Changing a minibinder against a flavodoxin-like domain

A phenylalanine flanked by glycines sits in a loop of the target site, alongside a strand and several arginines. The target is a flavodoxin-like domain-containing protein from Lactobacillaceae, and the binder is an 81-residue minibinder. All structures and binding outcomes here come from computation, and none has been measured.

Target sequence: MAVVIYFSRAGQNKQHGAAQFINVGNTALVADKLATQLGCPAVALQAIPAYAAEDYAATLQRTKAELAQAAAVQLAPLTVDLTAQTQLLLGFPIWWRTLPQVVVTFLQQVDLAGKQLYPFCTHEGSGFGRSLDALQKLAPQAQLLPGLAVRGSNAYKADQALTNWLQSLQLK

Starting binder: DDDDDDLEFISVQLDKKNPDILIYYYIYKGKLVKVIDDESDEEGDKITLYIYFDGKKYEVKYTADADVDIDDVFRDLKLNQ

A model of the two together, with the target as the first chain:
Amino acid sequence: MAVVIYFSRAGQNKQHGAAQFINVGNTALVADKLATQLGCPAVALQAIPAYAAEDYAATLQRTKAELAQAAAVQLAPLTVDLTAQTQLLLGFPIWWRTLPQVVVTFLQQVDLAGKQLYPFCTHEGSGFGRSLDALQKLAPQAQLLPGLAVRGSNAYKADQALTNWLQSLQLK
Amino acid sequence: DDDDDDLEFISVQLDKKNPDILIYYYIYKGKLVKVIDDESDEEGDKITLYIYFDGKKYEVKYTADADVDIDDVFRDLKLNQ
Repeated sequence: MAVVIYFSRAGQNKQHGAAQFINVGNTALVADKLATQLGCPAVALQAIPAYAAEDYAATLQRTKAELAQAAAVQLAPLTVDLTAQTQLLLGFPIWWRTLPQVVVTFLQQVDLAGKQLYPFCTHEGSGFGRSLDALQKLAPQAQLLPGLAVRGSNAYKADQALTNWLQSLQLK
Repeated sequence: DDDDDDLEFISVQLDKKNPDILIYYYIYKGKLVKVIDDESDEEGDKITLYIYFDGKKYEVKYTADADVDIDDVFRDLKLNQ
């Protein structure tokens, strides 16, 4: 049983080196394509409070502080019961070369024993950075499998990369 | 136009012995690229890439706050010379 779990931020974002307003976050777009290819649910993680969609600079400032302070970013209650789910495809943007703190909160709250984690990320040049090291440390009870890194500005055309990645993992 | 299809991602995983090291695999113009991304700098601000392509190896160093695009790195290395 597979499920796509992801965190994403729509609104003002850096695209092609410049700030642009996007109606669907890059990670959400990849997550939707992924869930469609797998025929499985996709569930968005929701930070409390939400990040301001219209203010990229405020988001940068807040996320930098959250990382520096190892802030416990509050996560809205999950709308999915993960007990029966053995395969988690976990998606997130790369912020400051690592995981958003809301994803850290998710990893700390969920029982991941016996689960397979398939990470995917969106980034603007860092690849995964240090996020896979962080994942391994936060979820040592799960099996971390090879991941997919998608440049956020290329999320709209990620279909073939997703297909190739899923086939390489024998998930399609 | 052709530039958009030059670099195709395959996968990334942690090195088995050192979790500060990532191993990326790509295809560039039909040939395998292996990139070892060394994130081991304890201060977290120096990044080293070791790139293996077509029997050659390249080393690229940058700071974590640099606006470095990996596509530009591959382009600057002139990986088909």

At the start, the binder's first strand lays F9, V12 and L14 against the target, while its acidic loop residues D20, E39 and D69 pair with target R130, R97 and R151, respectively. Each step alters the working design, the best so far, and is compared with it.

Step 1, F9L, is predicted to be severely damaging. Binder F9 rests against target G147, L148 and A149, and with leucine the complex can no longer be modelled reliably. Leucine may fit this stretch of strand poorly, though no dependable contacts confirm that. F9 stays.

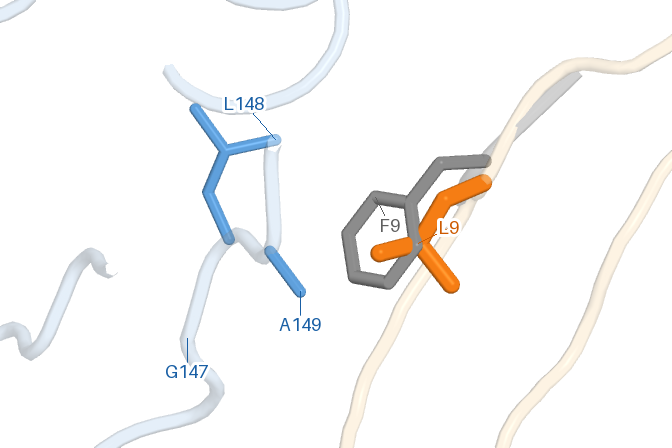
F9L is laid onto the earlier pose beside target G147, L148 and A149, with the old side chain gray, the new one orange and target residues blue. Here and below, any dashes link polar atoms that lie close in one sampled model; the discussion ignores those that don't recur across predictions.

Step 2 makes V68Y, which is predicted to be tolerated. The binder's loop valine only grazes target G125, whereas tyrosine lies against target S126. The fuller contact brings no evident benefit, so valine remains.

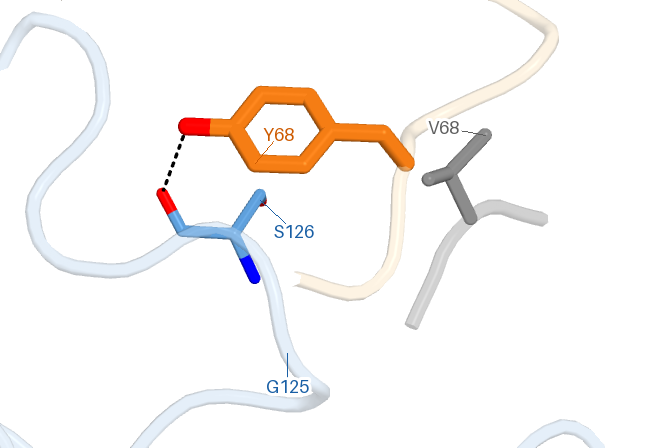
V68Y is shown with target G125 and S126.

In step 3, V12A is predicted to be advantageous. Alanine keeps the first strand's backbone hydrogen bond to target G147 and its contact with target F128, giving up only the packing against G147. A smaller side chain may let the paired strands settle more comfortably. V12A enters the working design.

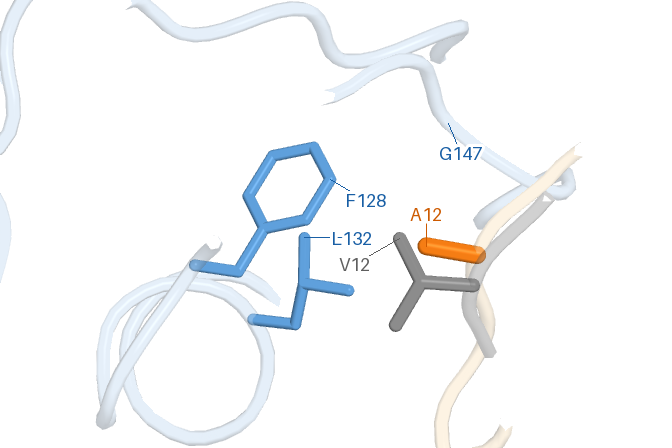
V12A is shown with target F128, L132 and G147.

Step 4 combines L14Q+V68K, a pair predicted to be very damaging. Binder L14 lies against target L132, D133 and Q136, while binder V68 just brushes target G125. The variant has no trustworthy placement. Putting a polar amide against the target's leucine is a plausible cause, but the changes are not separated, and both are dropped.

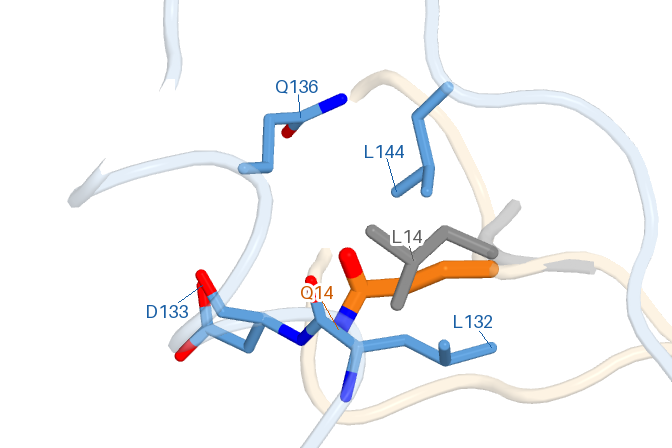
L14Q is laid onto the earlier pose near target L132, D133, Q136 and L144.

D3N, step 5, is predicted to be neutral. Neither residue at this binder loop position holds a lasting contact with the target. A backbone hydrogen bond appears between binder V68 and target R151 without shifting the outcome, and the change is not kept.

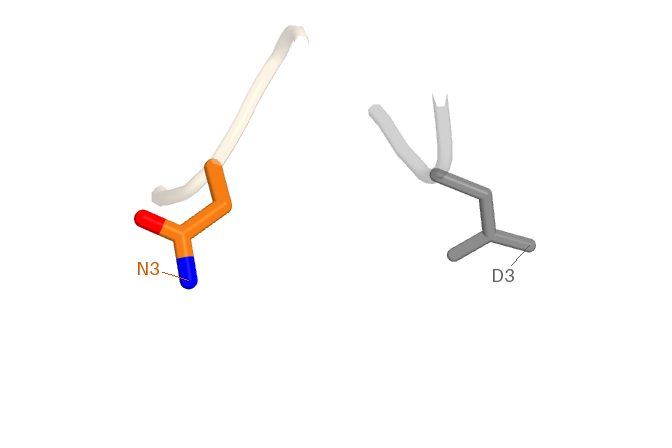
D3N is shown with the old binder laid onto the new pose and no target residue near enough to draw.

Step 6 tries A12R, predicted to be severely damaging. Binder A12 sits against target F128, right where the backbones pair, and arginine leaves no credible bound arrangement. Together with the gain from valine to alanine, this suggests a tight space. Alanine stays.

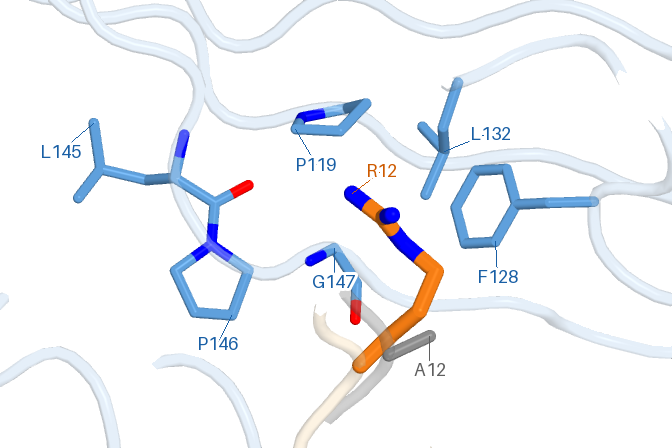
A12R is laid onto the earlier pose among target residues including F128, L132, P146 and G147.

For step 7, F9Y+D37E+Y62Q is predicted to be strongly damaging. Binder F9 covers target G147 to A149, while binder D37 and Y62, on the third and fifth strands, only skim target S126 and G125. The variant cannot be placed with confidence. Position 9 has the most contact to lose, but blame cannot be assigned, and all three changes are discarded.

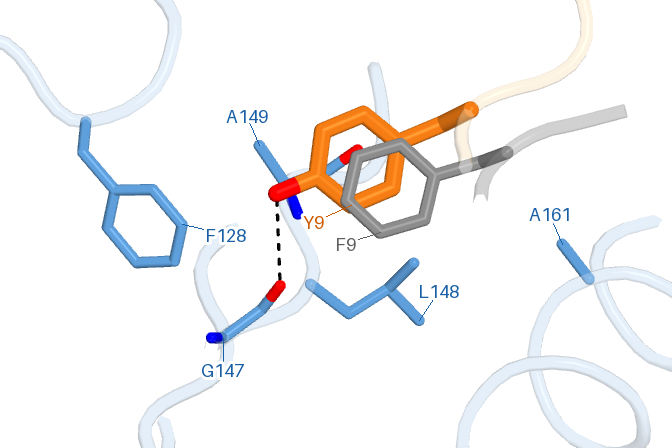
F9Y is shown with target F128, G147, L148, A149 and A161.

Step 8, A64V, is predicted to be tolerated. Either side chain in this binder loop leans on target R97. Elsewhere, binder E8 gains a hydrogen bond to target N164, and binder D20 a backbone hydrogen bond to target R130. These bring no net improvement, so the working design stands.

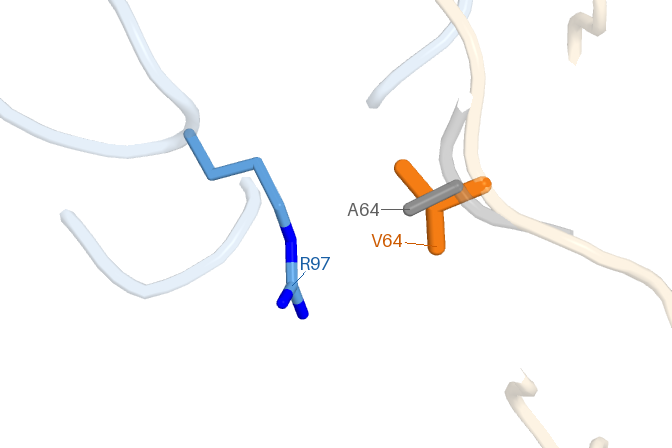
A64V is shown with target R97.

In step 9, E39D+T48I is predicted to be damaging. Binder loop residue E39 forms a salt bridge with target R97, touches target G129 and R130, and has a backbone hydrogen bond to R130. The shorter aspartate bridges to both arginines but loses that hydrogen bond and the G129 contact. Binder position 48, on the fourth strand, has no stable target contact either way. The cost could lie in the lost contacts or in an effect of isoleucine on the binder's fold. The pair is set aside.

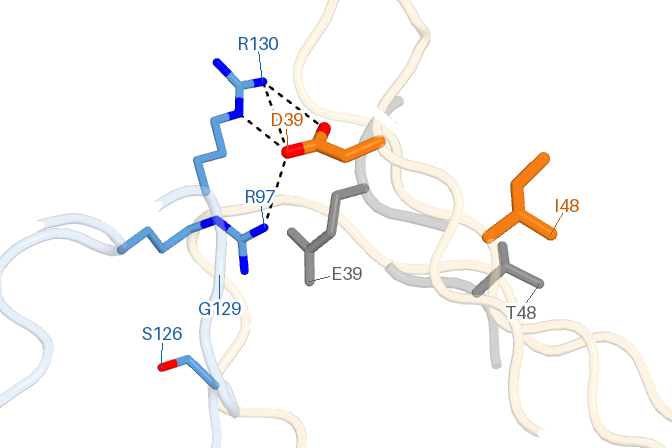
E39D+T48I is shown with target R97, S126, G129 and R130.

Step 10 brings E8V+Q13V to the first strand and is predicted to be damaging. Before and after, binder position 8 hardly reaches target N164 and position 13 rests on target P146. Binder D20 even gains a backbone hydrogen bond to target R130. The contacts do not explain the loss, and neither change is kept.

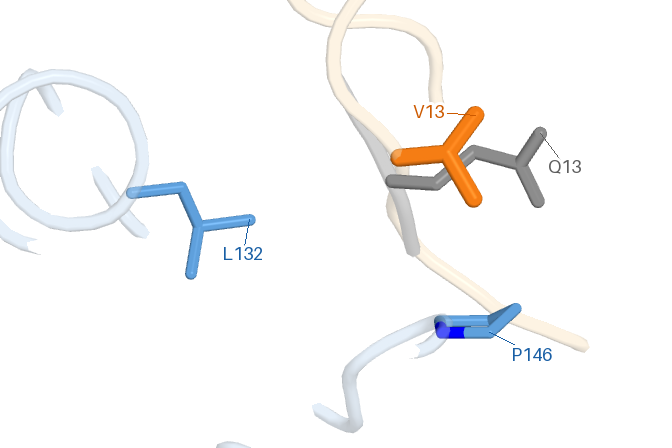
Q13V is shown with target L132 and P146.

L14I, in step 11, is predicted to be damaging. Isoleucine still meets target L132 and Q136 but loses leucine's contact with target D133. Branching nearer the backbone probably fits this helix less well, despite similar hydrophobicity. Leucine remains.

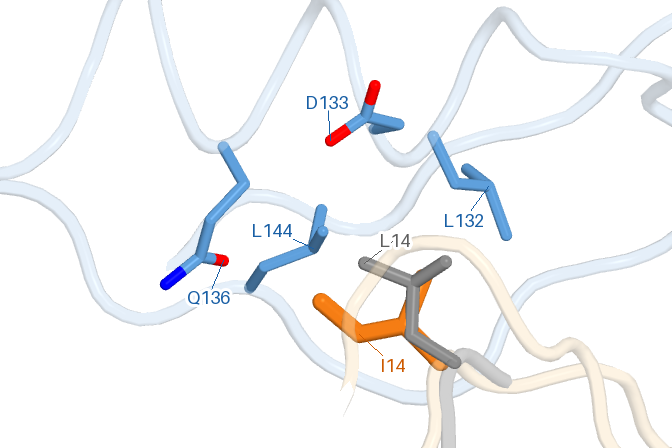
L14I is shown with target L132, D133, Q136 and L144.

Step 12 makes D67Y, predicted to be tolerated. The binder loop exchanges a salt bridge with target R151 for a hydrogen bond to target K14. One polar contact may roughly compensate for the other, and the working design keeps aspartate.

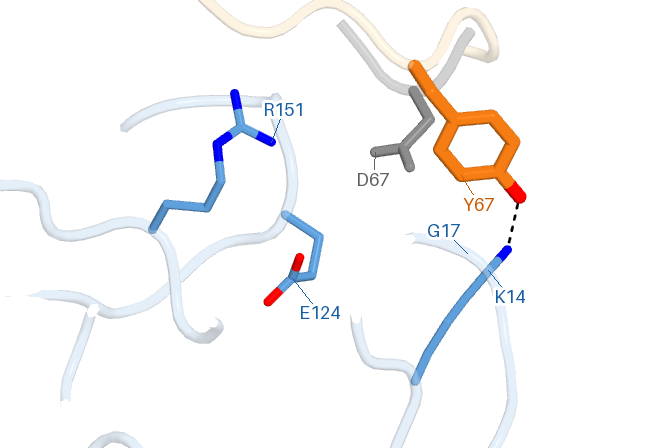
D67Y is shown with target K14, G17, E124 and R151.

In step 13, E39S is predicted to be damaging. Serine offers target R97 a hydrogen bond in place of the salt bridge, and the contacts with target G129 and R130 disappear. A short, uncharged side chain seems a poor match for these arginines. The change is dropped.

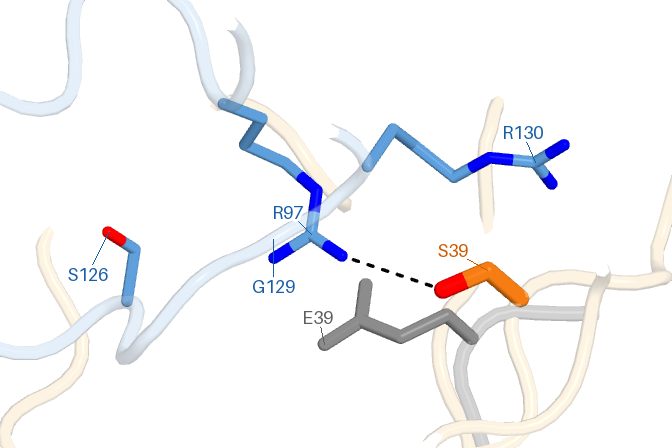
E39S is shown with target R97, S126, G129 and R130.

Step 14, L22F, is predicted to be highly damaging. From the second strand, binder L22 nestles against target F128, G129 and L132. With phenylalanine no dependable complex emerges, perhaps because the rigid ring is too large for the space. It is not carried forward.

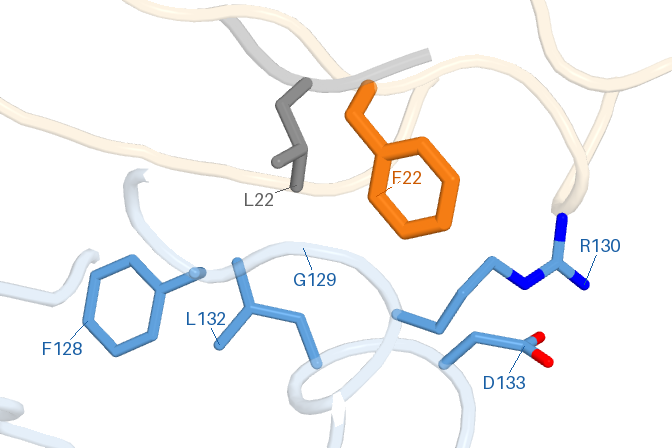
L22F is shown with target F128, G129, R130, L132 and D133.

Step 15, L22V, is predicted to be advantageous. Valine keeps the hydrophobic contact with target L132 and no longer presses on target F128 or G129. Given the phenylalanine result, relief of crowding is a reasonable reading. L22V joins the working design.

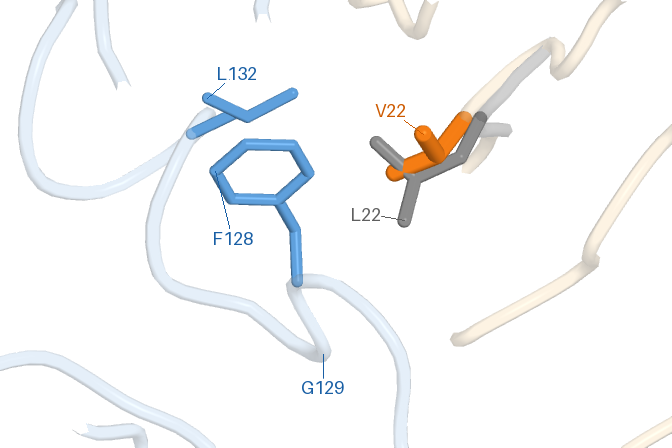
L22V is shown with target F128, G129 and L132.

For step 16, E8Q+E39D+D45N is predicted to be advantageous. Binder position 8 still only grazes target N164, and loop position 45 holds no lasting contact. Binder D39 again forms salt bridges with target R97 and R130, giving up the G129 contact and the backbone hydrogen bond. Since E39D also belongs to the damaging pair of step 9, the accompanying changes or the new background probably matter, and no single change earns the credit. All three are kept.

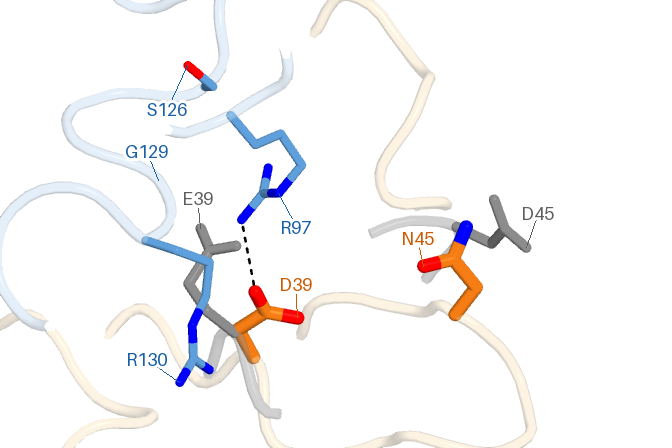
E39D+D45N is shown with target R97, S126, G129 and R130.

Step 17 pairs F9Q+A64Y, and this is predicted to be advantageous. Binder Q9 stays against target L148 and trades the ring's other packing for a hydrogen bond to the backbone of target A149, which a leucine side chain cannot make. Binder Y64 rests on target R97, as alanine does, and binder D67 regains its salt bridge with target R151. The amide may suit the target's strand, and an aromatic ring can lie favorably along arginine, but neither change is tested alone. Both are adopted.

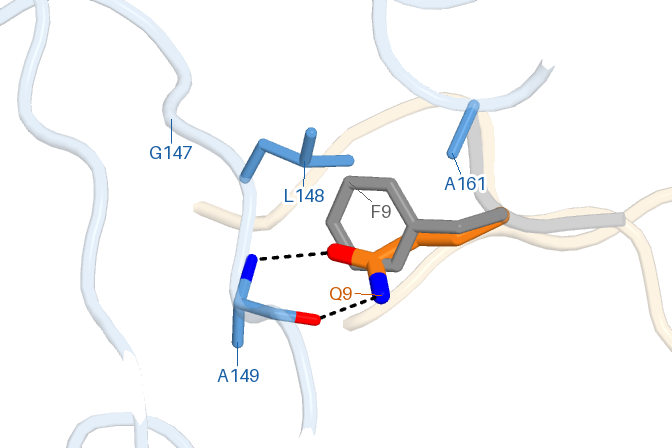
F9Q is shown with target G147, L148, A149 and A161.

The best design overall carries E8Q+F9Q+V12A+L22V+E39D+D45N+A64Y. It is predicted to be far better than the start, with a confidently modelled interface.

Final binder: DDDDDDLQQISAQLDKKNPDIVIYYYIYKGKLVKVIDDDSDEEGNKITLYIYFDGKKYEVKYTYDADVDIDDVFRDLKLNQ

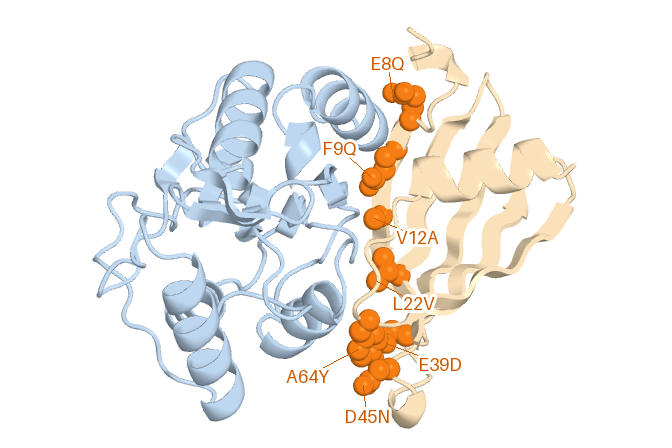
The final complex shows the target in pale blue and the binder in pale orange, with side chains that differ from the start as orange spheres.

The predictions favor a binder whose first strand pairs with the backbone of target G147, with compact side chains facing target F128 and L132: alanine at binder position 12 and valine at 22. Leucine at 14 suits the target helix bearing L132, D133 and Q136, and binder Y24 hydrogen-bonds to the backbone of target F128. Binder position 9 does well with phenylalanine, and the design does better with glutamine there together with tyrosine at 64.

Around this core, the predictions favor acidic residues facing target R97 and R130, as at binder positions 20 and 39, though only 39 is varied and aspartate is not shown to beat glutamate on its own. Binder loop positions 64, 67 and 68 are more permissive. The predictions argue against bulk at 12 or 22, leucine at 9, isoleucine at 14 and serine at 39.